# A nanobody against an activator of HSP90 ATPase

The site on this target, the activator of HSP90 ATPase from Sphingobium cloacae, mixes methionine, leucine and tryptophan side chains with charges of both signs, spread over strands, loops and a helical stretch. A binder has to cover the nonpolar surface without burying a charge that has no partner.

Target sequence: MECKVVKLDLCPGGGFETRMREDGGEFRPHVEGCFLEILPEARLVFTTVLTEGWRPAEPWLALTAIITFEAEGGGTRYSARVLHRNAADSKKHEDMGFQEGWGTAIDQLAAFVGRSS

The binder is a 126-residue nanobody (VHH), numbered sequentially along its chain rather than by an antibody scheme.

Starting sequence: QVQLQESGGGLVQAGGSLTLSCAVSGLTLSKYVVGWFRQAPGKEREFVAAIIGSVGSTYYTDSVKGRFTISRDNAKNTVFLQMNSLKPEDTAVYYCAAAGLPYAFGPPTEERFAYWGQGTQVTVSS

Backbone model:
């Protein structure tokens, strides 16, 4: 699996878009959504129910992610809290495996913001 | 070799029911998004329904909610679309499609699906 960031506009209403491919295949759309809040070095809030420019969207998985950055022992640690519309959507997220899809996108976003040491 | 083969299409009167089947080979259903798109004459292909992952969470476009039910049999590697209360506007070629789970983090567009069946015609007469 290869993932590339094709849009990263770090501002409220800015788009975040990634594409992925399997070995040697075509890149196909992966994550697509919109930032709600950008607090430098502190917090990012992102959602899949909007796209760039605050446009409503109908994603497979509707979620909002709150990514928090804190200083920890000379470095930066991030954590993510994921909010779903209801229990049914939360179950879809668990079914897909947090690390296999969303975790990869969050890790790339965090690395792009430049908090990793 | 991934293959998707639809069956069960046909002619039905408005208000009637049909069950579509999609026999899948070359992939494990529990590790994929598998679902249905449809294309009416003169229109673009649109998403209808999907079943996702090992638990089998389901997803429907608004125009079919409450009328269509997607399901699957993992042992037979087959996905079904039960279509009830059919309307003339449901007339279309129905396509089975599959995508890997990572492609589920965005809108249900056909670009996300790597594998497609050949389609089966559903015609709903008034």
């Amino acid at each position: 699996m290869e993932c590339k960031v094709v849009k990263l506009d770090l501002c409220p209403g800015g788009g975040f878009e990634t594409r992925m491919r399997e070995d040697g295949g075509e890149f196909r759309p992966h994550v697509e959504g919109c930032f709600l809040e950008i607090l430098p070095e502190a917090r990012l809030v992102f959602t899949t129910v909007l796209t760039e420019g605050w446009r409503p969207a109908e994603p497979w998985l509707a979620l909002t992610a709150i990514i928090t950055f804190e200083a920890e022992g000379g470095g930066t640690r991030y954590s993510a809290r994921v909010l779903h519309r209801n229990a049914a959507d939360s179950k879809k997220h668990e079914d897909m495996g947090f690390q296999e899809g969303w975790g990869t996108a969050i890790d790339q976003l965090a690395a792009f913001v430049g908090r990793s040491s | 070799q991934v293959q998707l083969q639809e069956s069960g299409g046909g002619l039905v009167q408005a208000g009637g029911s049909l069950t579509l089947s999609c026999a899948v080979s070359g992939l494990t259903l529990s590790k994929y998004v598998v679902g249905w798109f449809r294309q009416a004459p003169g229109k673009e292909r649109e998403f209808v329904a999907a079943i996702i992952g090992s638990v089998g969470s389901t997803y429907y476009t608004d125009s079919v909610k409450g009328r269509f039910t997607i399901s699957r049999d993992n042992a037979k590697n087959t996905v079904f679309l039960q279509m009830n209360s059919l309307k003339p506007e449901d007339t279309a070629v129905y396509y089975c499609a599959a995508a890997g789970l990572p492609y589920a983090f965005g809108p249900p567009t056909e670009e996300r699906f790597a594998y497609w069946g050949q389609g089966t015609q559903v015609t709903v007469s008034s």

The structures are computed, and every effect comes from a model's assessment of the interface rather than from measurement. The starting design has no reliably predicted binding mode.

## CDR3 and the target's strands

The first variant combines S30N in CDR1 with F105Y and A114R in CDR3, and predicted binding is stronger. A defined complex emerges. Binder Tyr105 lies against target His30, Val31, Leu61, Leu63, Met96 and Trp102, and hydrogen-bonds to His93. Binder Arg114 forms a salt bridge with target Glu22, despite the like charge of Arg28 nearby, while Asn30 makes no lasting contact. The CDR3 changes look the likelier causes, though neither is isolated. All three are carried forward.

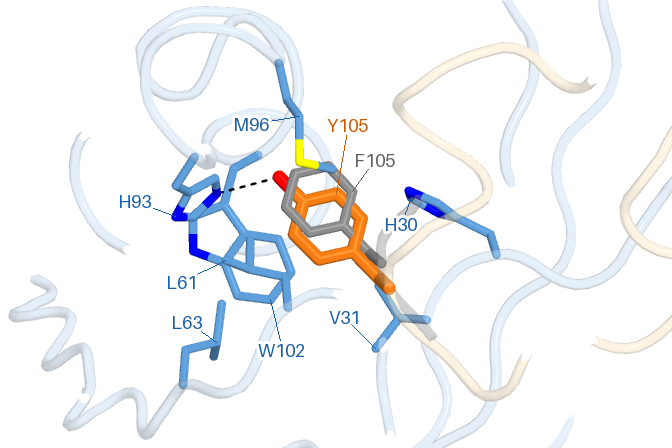
F105Y, with the old side chain in gray, the new one in orange and target residues, including Val31, Leu61 and His93, in blue. Only one of the repeated predictions is pictured each time, with dashes for its possible hydrogen bonds; a bond that most other predictions lack is treated as absent in the text.

Y59E in CDR2 with Y103R in CDR3 gives a large predicted loss. In the best design so far, binder Tyr59 rests on target Trp60, while Tyr103 lies against and hydrogen-bonds to target Met20, Glu22 and Arg28. The variant has no dependable pose, plausibly because charges replace both rings and Arg103 would face another arginine.

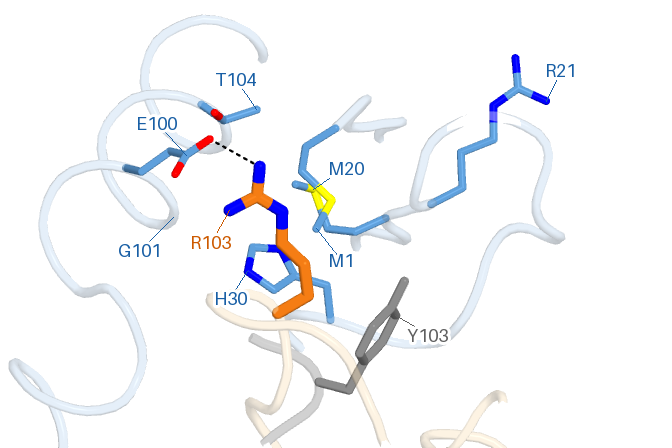
Y103R with target Met1, Met20, Arg21 and His30.

P102Y in CDR3 leaves predicted affinity essentially unchanged and is not kept. Like the proline, the tyrosine touches target Met1 and Met20. Its backbone gains a hydrogen bond to target His30, but binder Tyr103 stops packing on Glu22, so the changes may cancel.

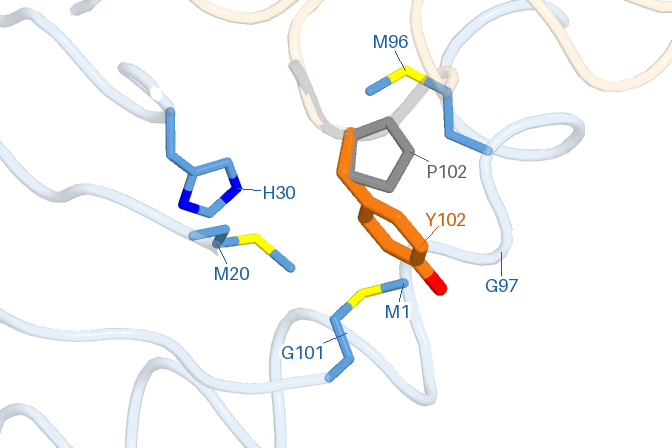
P102Y with target Met1, Met20 and His30.

The CDR3 pair Y103F and F113Y is predicted to destabilize the complex, and no clear pose remains. Phenylalanine lacks the hydroxyl that binder Tyr103 offers to polar partners, and Tyr113 adds one where the binder only grazed target Arg28. Either could be responsible.

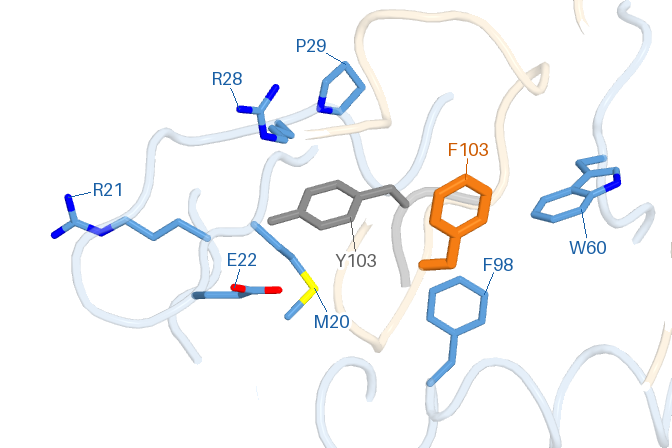
Y103F with target Met20, Glu22 and Arg28.

With P107N, R112Y and F113R, all in CDR3, predicted affinity decreases sharply and the pose becomes uncertain. Binder Pro107 and Phe113 made only glancing contacts, whereas Arg112 formed a salt bridge with target Glu32 and hydrogen bonds to the backbone of Pro29 and His30. Tyrosine cannot supply that charge, which may explain part of the loss.

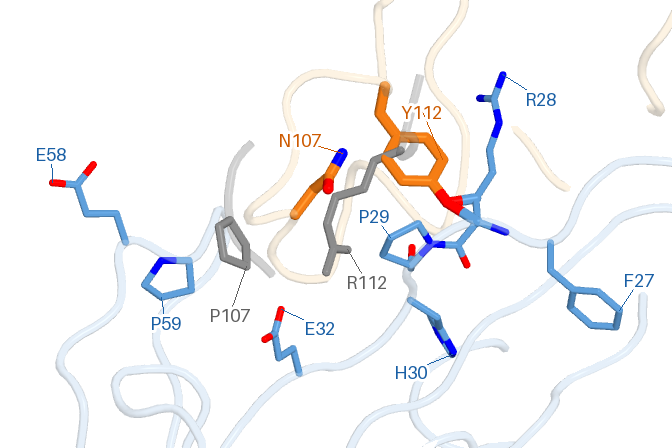
R112Y and P107N with target Pro29, His30, Glu32 and Pro59.

A variant carrying G106P, E111K and R112E in CDR3 is predicted to bind far more weakly, with no settled pose. Binder Glu111 had paired with target Arg19, and Arg112 with Glu32, so both reversals would turn attraction into repulsion. Proline may also restrict the loop where Gly106 brushed target His30 and Trp60.

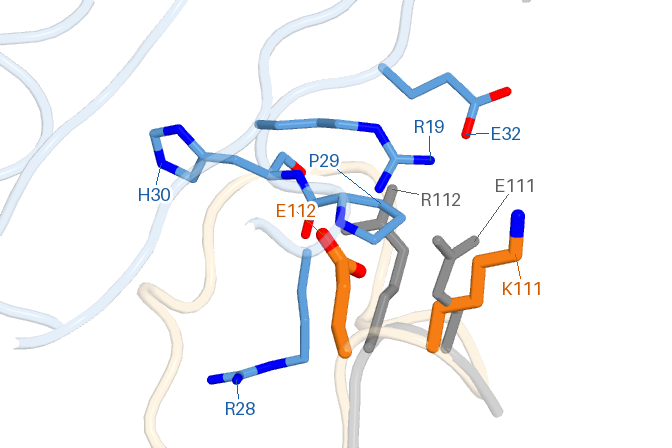
R112E and E111K laid onto the earlier design's pose, with target Arg19, Pro29 and Glu32.

## The helical stretch and the loop around Trp60

V55W in CDR2, together with G106K and R112Q in CDR3, brings a predicted loss and no trustworthy pose. Binder Val55 sat against target Asp95 in the helical stretch, where tryptophan may be too bulky. Gln112 gives up the charge that paired with target Glu32, and Lys106 puts a long chain in place of glycine.

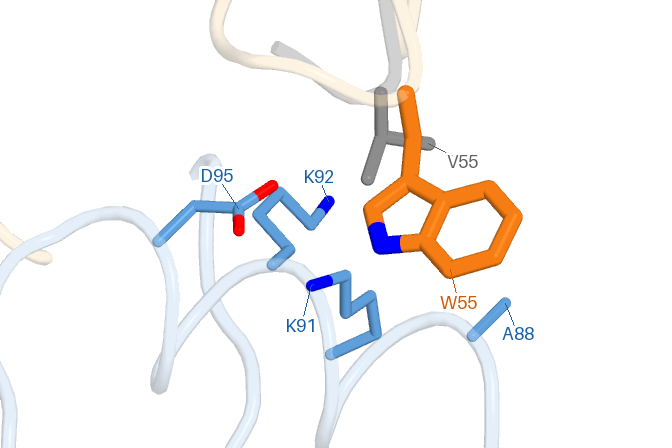
V55W laid onto the earlier design's pose, with target Ala88, Lys91, Lys92 and Asp95.

Predicted binding is much weaker for the CDR3 set L101F, Y103K and F113Y. Binder Leu101 had rested on target Met96, and the new side chains cannot be placed with confidence. As with arginine, a positive charge at 103 may sit badly beside target Arg28, although the other substitutions could contribute.

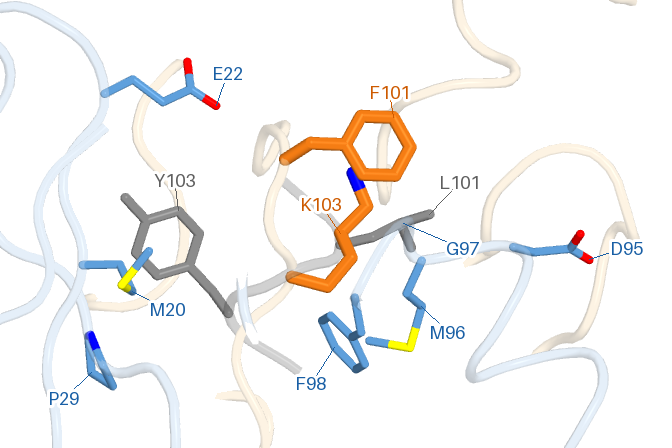
Y103K and L101F with target Met20, Glu22, Met96 and Phe98.

G100R with Y103F, both in CDR3, yields a predicted gain. Binder Gly100 had no regular partner, but Arg100 reaches target Glu22, as does a new hydrogen bond from Tyr32 in CDR1. Phe103 shifts onto target Trp60 and Met96, with a backbone hydrogen bond to the latter. Y103F also appeared in a losing pair, so its effect may depend on its companion, or Arg100 may supply the benefit. Both substitutions are kept.

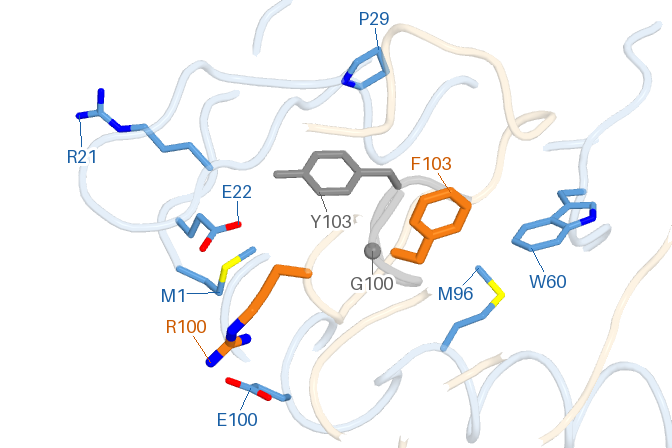
Y103F and G100R with target Glu22, Trp60 and Met96.

V55H in CDR2, with P107V and Y115H in CDR3, is predicted to destabilize the complex severely, leaving its geometry unresolved. Binder Val55 had packed against target Asp95, while Pro107 only skimmed the Trp60 loop and Tyr115 skimmed Glu22. These modest contacts do not explain so large a loss.

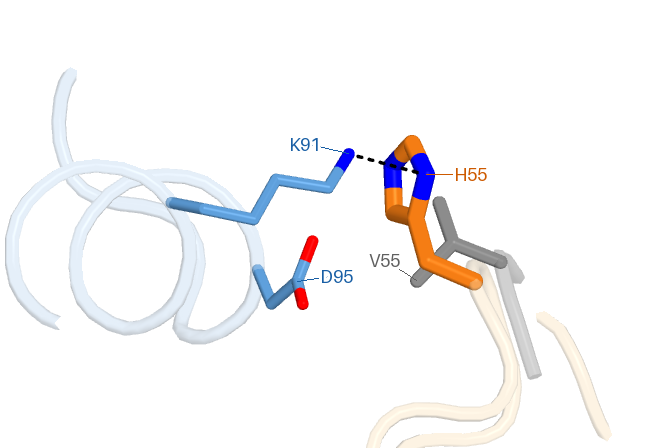
V55H with target Lys91 and Asp95.

Predicted affinity decreases with V55T in CDR2 plus Y105L and P107L in CDR3. Binder Thr55 adds a hydrogen bond to target Asp95, and Leu107 remains as peripheral as the proline. Leu105 still touches target Val31, Leu63 and Trp102, but loses the tyrosine's hydrogen bonds to His93, Trp102 and the backbone of His30, Trp60 and Leu61. That suggests the pocket suits a ring with a polar tip.

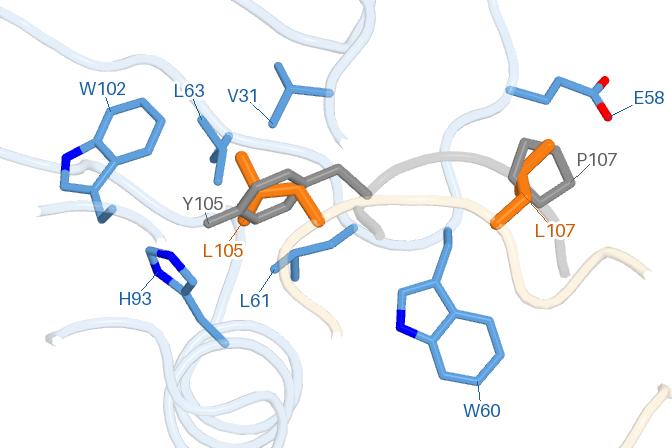
Y105L and P107L with target Val31, Trp60, Leu63, His93 and Trp102.

## The surface around Met20 and Glu22

P102E alone is predicted to stabilize the complex and joins the best design so far. Binder Glu102 keeps the proline's contacts with target Met1 and Met20, and exchanges Gly97 and Gly101 for Met96. Elsewhere, binder Val33, Phe47 and Ile52 come against target Trp60, while Val55 and Ser57 lose their contacts with Asp95. No salt bridge appears, so the gain may come from the binder settling differently.

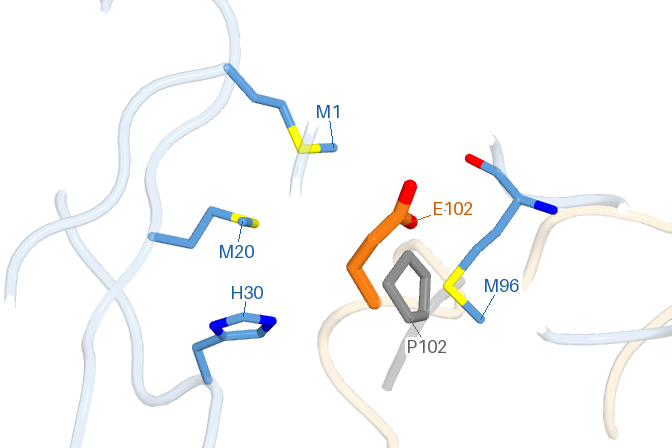
P102E, with the old binder laid onto the new pose, beside target Met1, Met20, His30 and Met96.

With F103L in CDR3, predicted binding is weaker. In the current pose, binder Phe103 lies across target Met20, Glu22 and Arg28, whereas leucine holds no consistent contact. Since this substitution stands alone, it is good evidence that the position favors a broad aromatic face over a branched aliphatic chain.

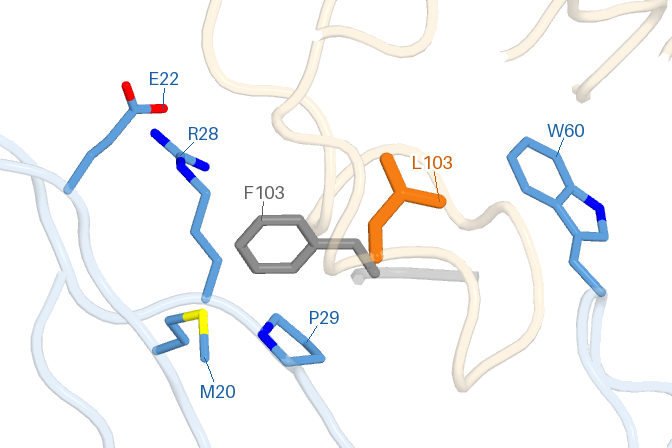
F103L with target Met20, Glu22 and Arg28.

Y115H, at the end of CDR3, makes no appreciable difference to predicted affinity and is not retained. Binder Tyr115 only brushed target Glu22, and histidine has no stable partner. It therefore seems an unlikely cause of the large loss seen when it accompanied V55H and P107V.

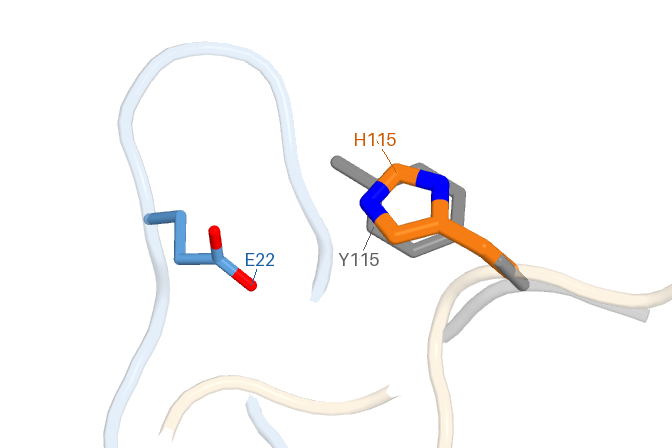
Y115H with target Glu22.

## Across the site, from Glu22 to Met96

The combination of I52L in CDR2 with L101E and A104S in CDR3 is predicted to bind more weakly. Binder position 52 moves from target Trp60 to Leu61, and Ser104 preserves the alanine's packing and backbone hydrogen bonds with both. Glu101 leaves target Met96 to touch Leu61 and hydrogen-bond to His93. Bringing a carboxylate into this largely nonpolar area may cost more than that bond returns.

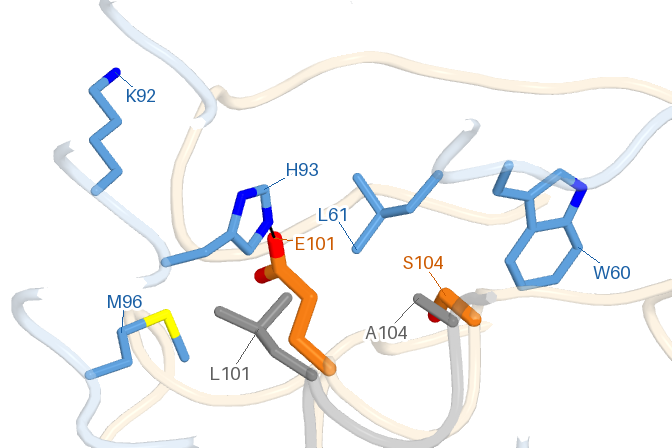
A104S and L101E with target Trp60, Leu61, His93 and Met96.

A large predicted loss follows V55G in CDR2 with R112L and R114Q in CDR3. Binder Leu112 touches target Pro29 and Trp60 but loses the Glu32 salt bridge and the backbone hydrogen bonds. Gln114 stays on target Arg28 without pairing with Glu22, and Gly55 gives up the valine's contact with Ala88. Removing both arginines is a plausible main cause.

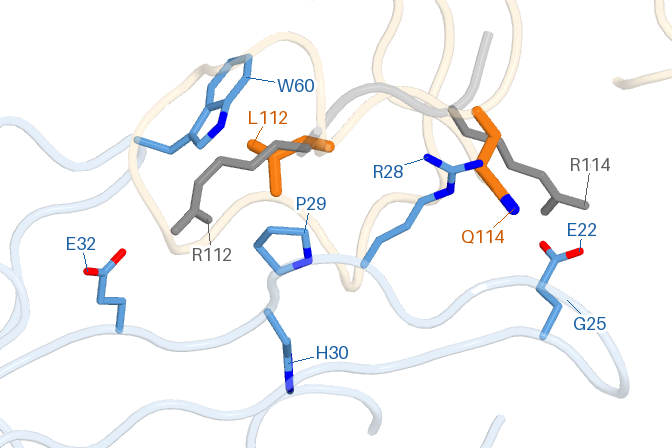
R112L and R114Q with target Glu22, Arg28, Pro29 and Glu32.

For G106A with R114E, both in CDR3, predicted affinity decreases. Binder Ala106 gains contact with target Glu32, while Glu114 remains against Arg28 and loses Glu22. Binder Arg100 takes up a salt bridge with Glu22, evidently without making up the difference. At 114, complementing target Glu22 seems to matter more than complementing Arg28.

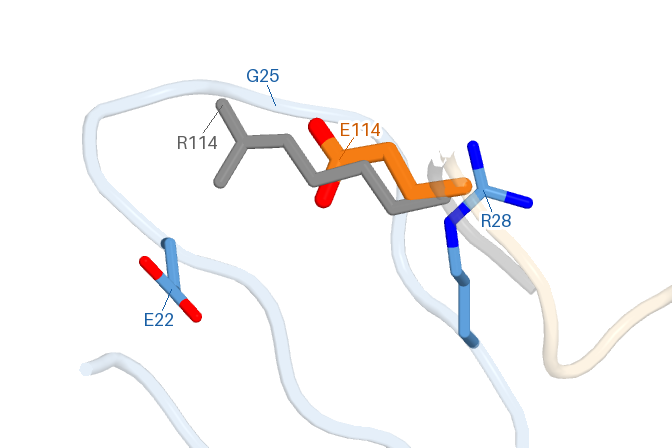
R114E with target Glu22, Gly25 and Arg28.

The CDR3 variant with A99M, A104M and G106L is predicted to bind more tightly. Binder Met99 just reaches target Trp60, where alanine had no contact. Met104 gives up the alanine's backbone hydrogen bonds but spreads over target Trp60, Lys92 and Met96. Leu106 covers target Pro29, His30 and Glu32, in an area glycine hardly touched. Added nonpolar packing probably explains the gain, though its share among the three is unknown. All are kept.

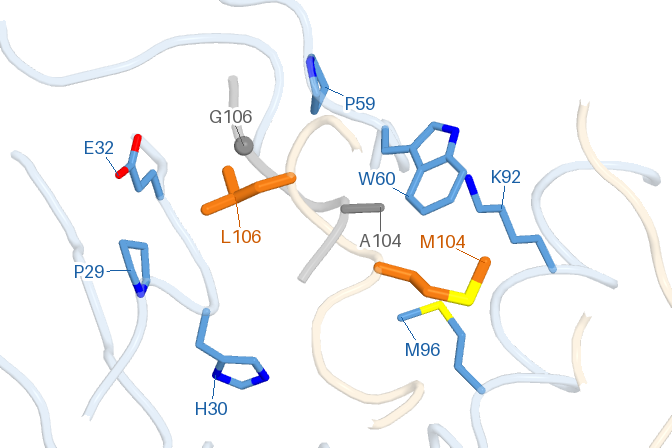
A104M and G106L with target Pro29, His30, Glu32, Trp60, Lys92 and Met96.

## What the target wants

That last variant is the best design overall, with a confidently modelled interface and much stronger predicted binding than the start. It carries S30N, A99M, G100R, P102E, Y103F, A104M, F105Y, G106L and A114R.

Final sequence: QVQLQESGGGLVQAGGSLTLSCAVSGLTLNKYVVGWFRQAPGKEREFVAAIIGSVGSTYYTDSVKGRFTISRDNAKNTVFLQMNSLKPEDTAVYYCAAMRLEFMYLPPTEERFRYWGQGTQVTVSS

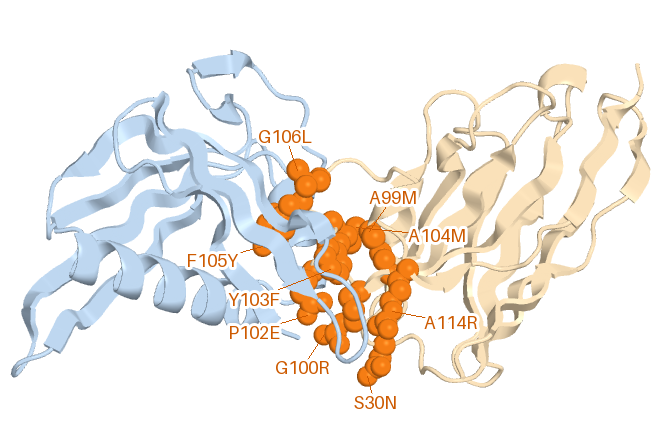
The final complex, with the target in pale blue, the binder in pale orange and the side chains that differ from the start as orange spheres.

The predictions favor an interface carried by CDR3. Binder position 105 suits tyrosine, which fits among target Val31, Leu61, Leu63 and Met96 and hydrogen-bonds to His93. Position 103 favors an aromatic ring over target Met20 and Arg28, and glutamate does better than proline at 102. Nonpolar chains at 101, 104 and 106 cover target Met96, Trp60 and the strand around His30, with binder Phe47 and Tyr59 also resting on Trp60.

At the polar edge, the predictions favor arginines at binder positions 100 and 114, facing target Glu22. Arg112 is also worth keeping, since every variant replacing it fares worse, although in the final model it only packs on target Pro29.

The clearest thing to avoid is leucine at 103. On the weaker evidence of combined substitutions, the predictions also discourage a positive charge at 103, leucine at 105, glutamate at 59 or 101, charge reversal at 111, 112 or 114, and replacing binder Val55 beside target Asp95.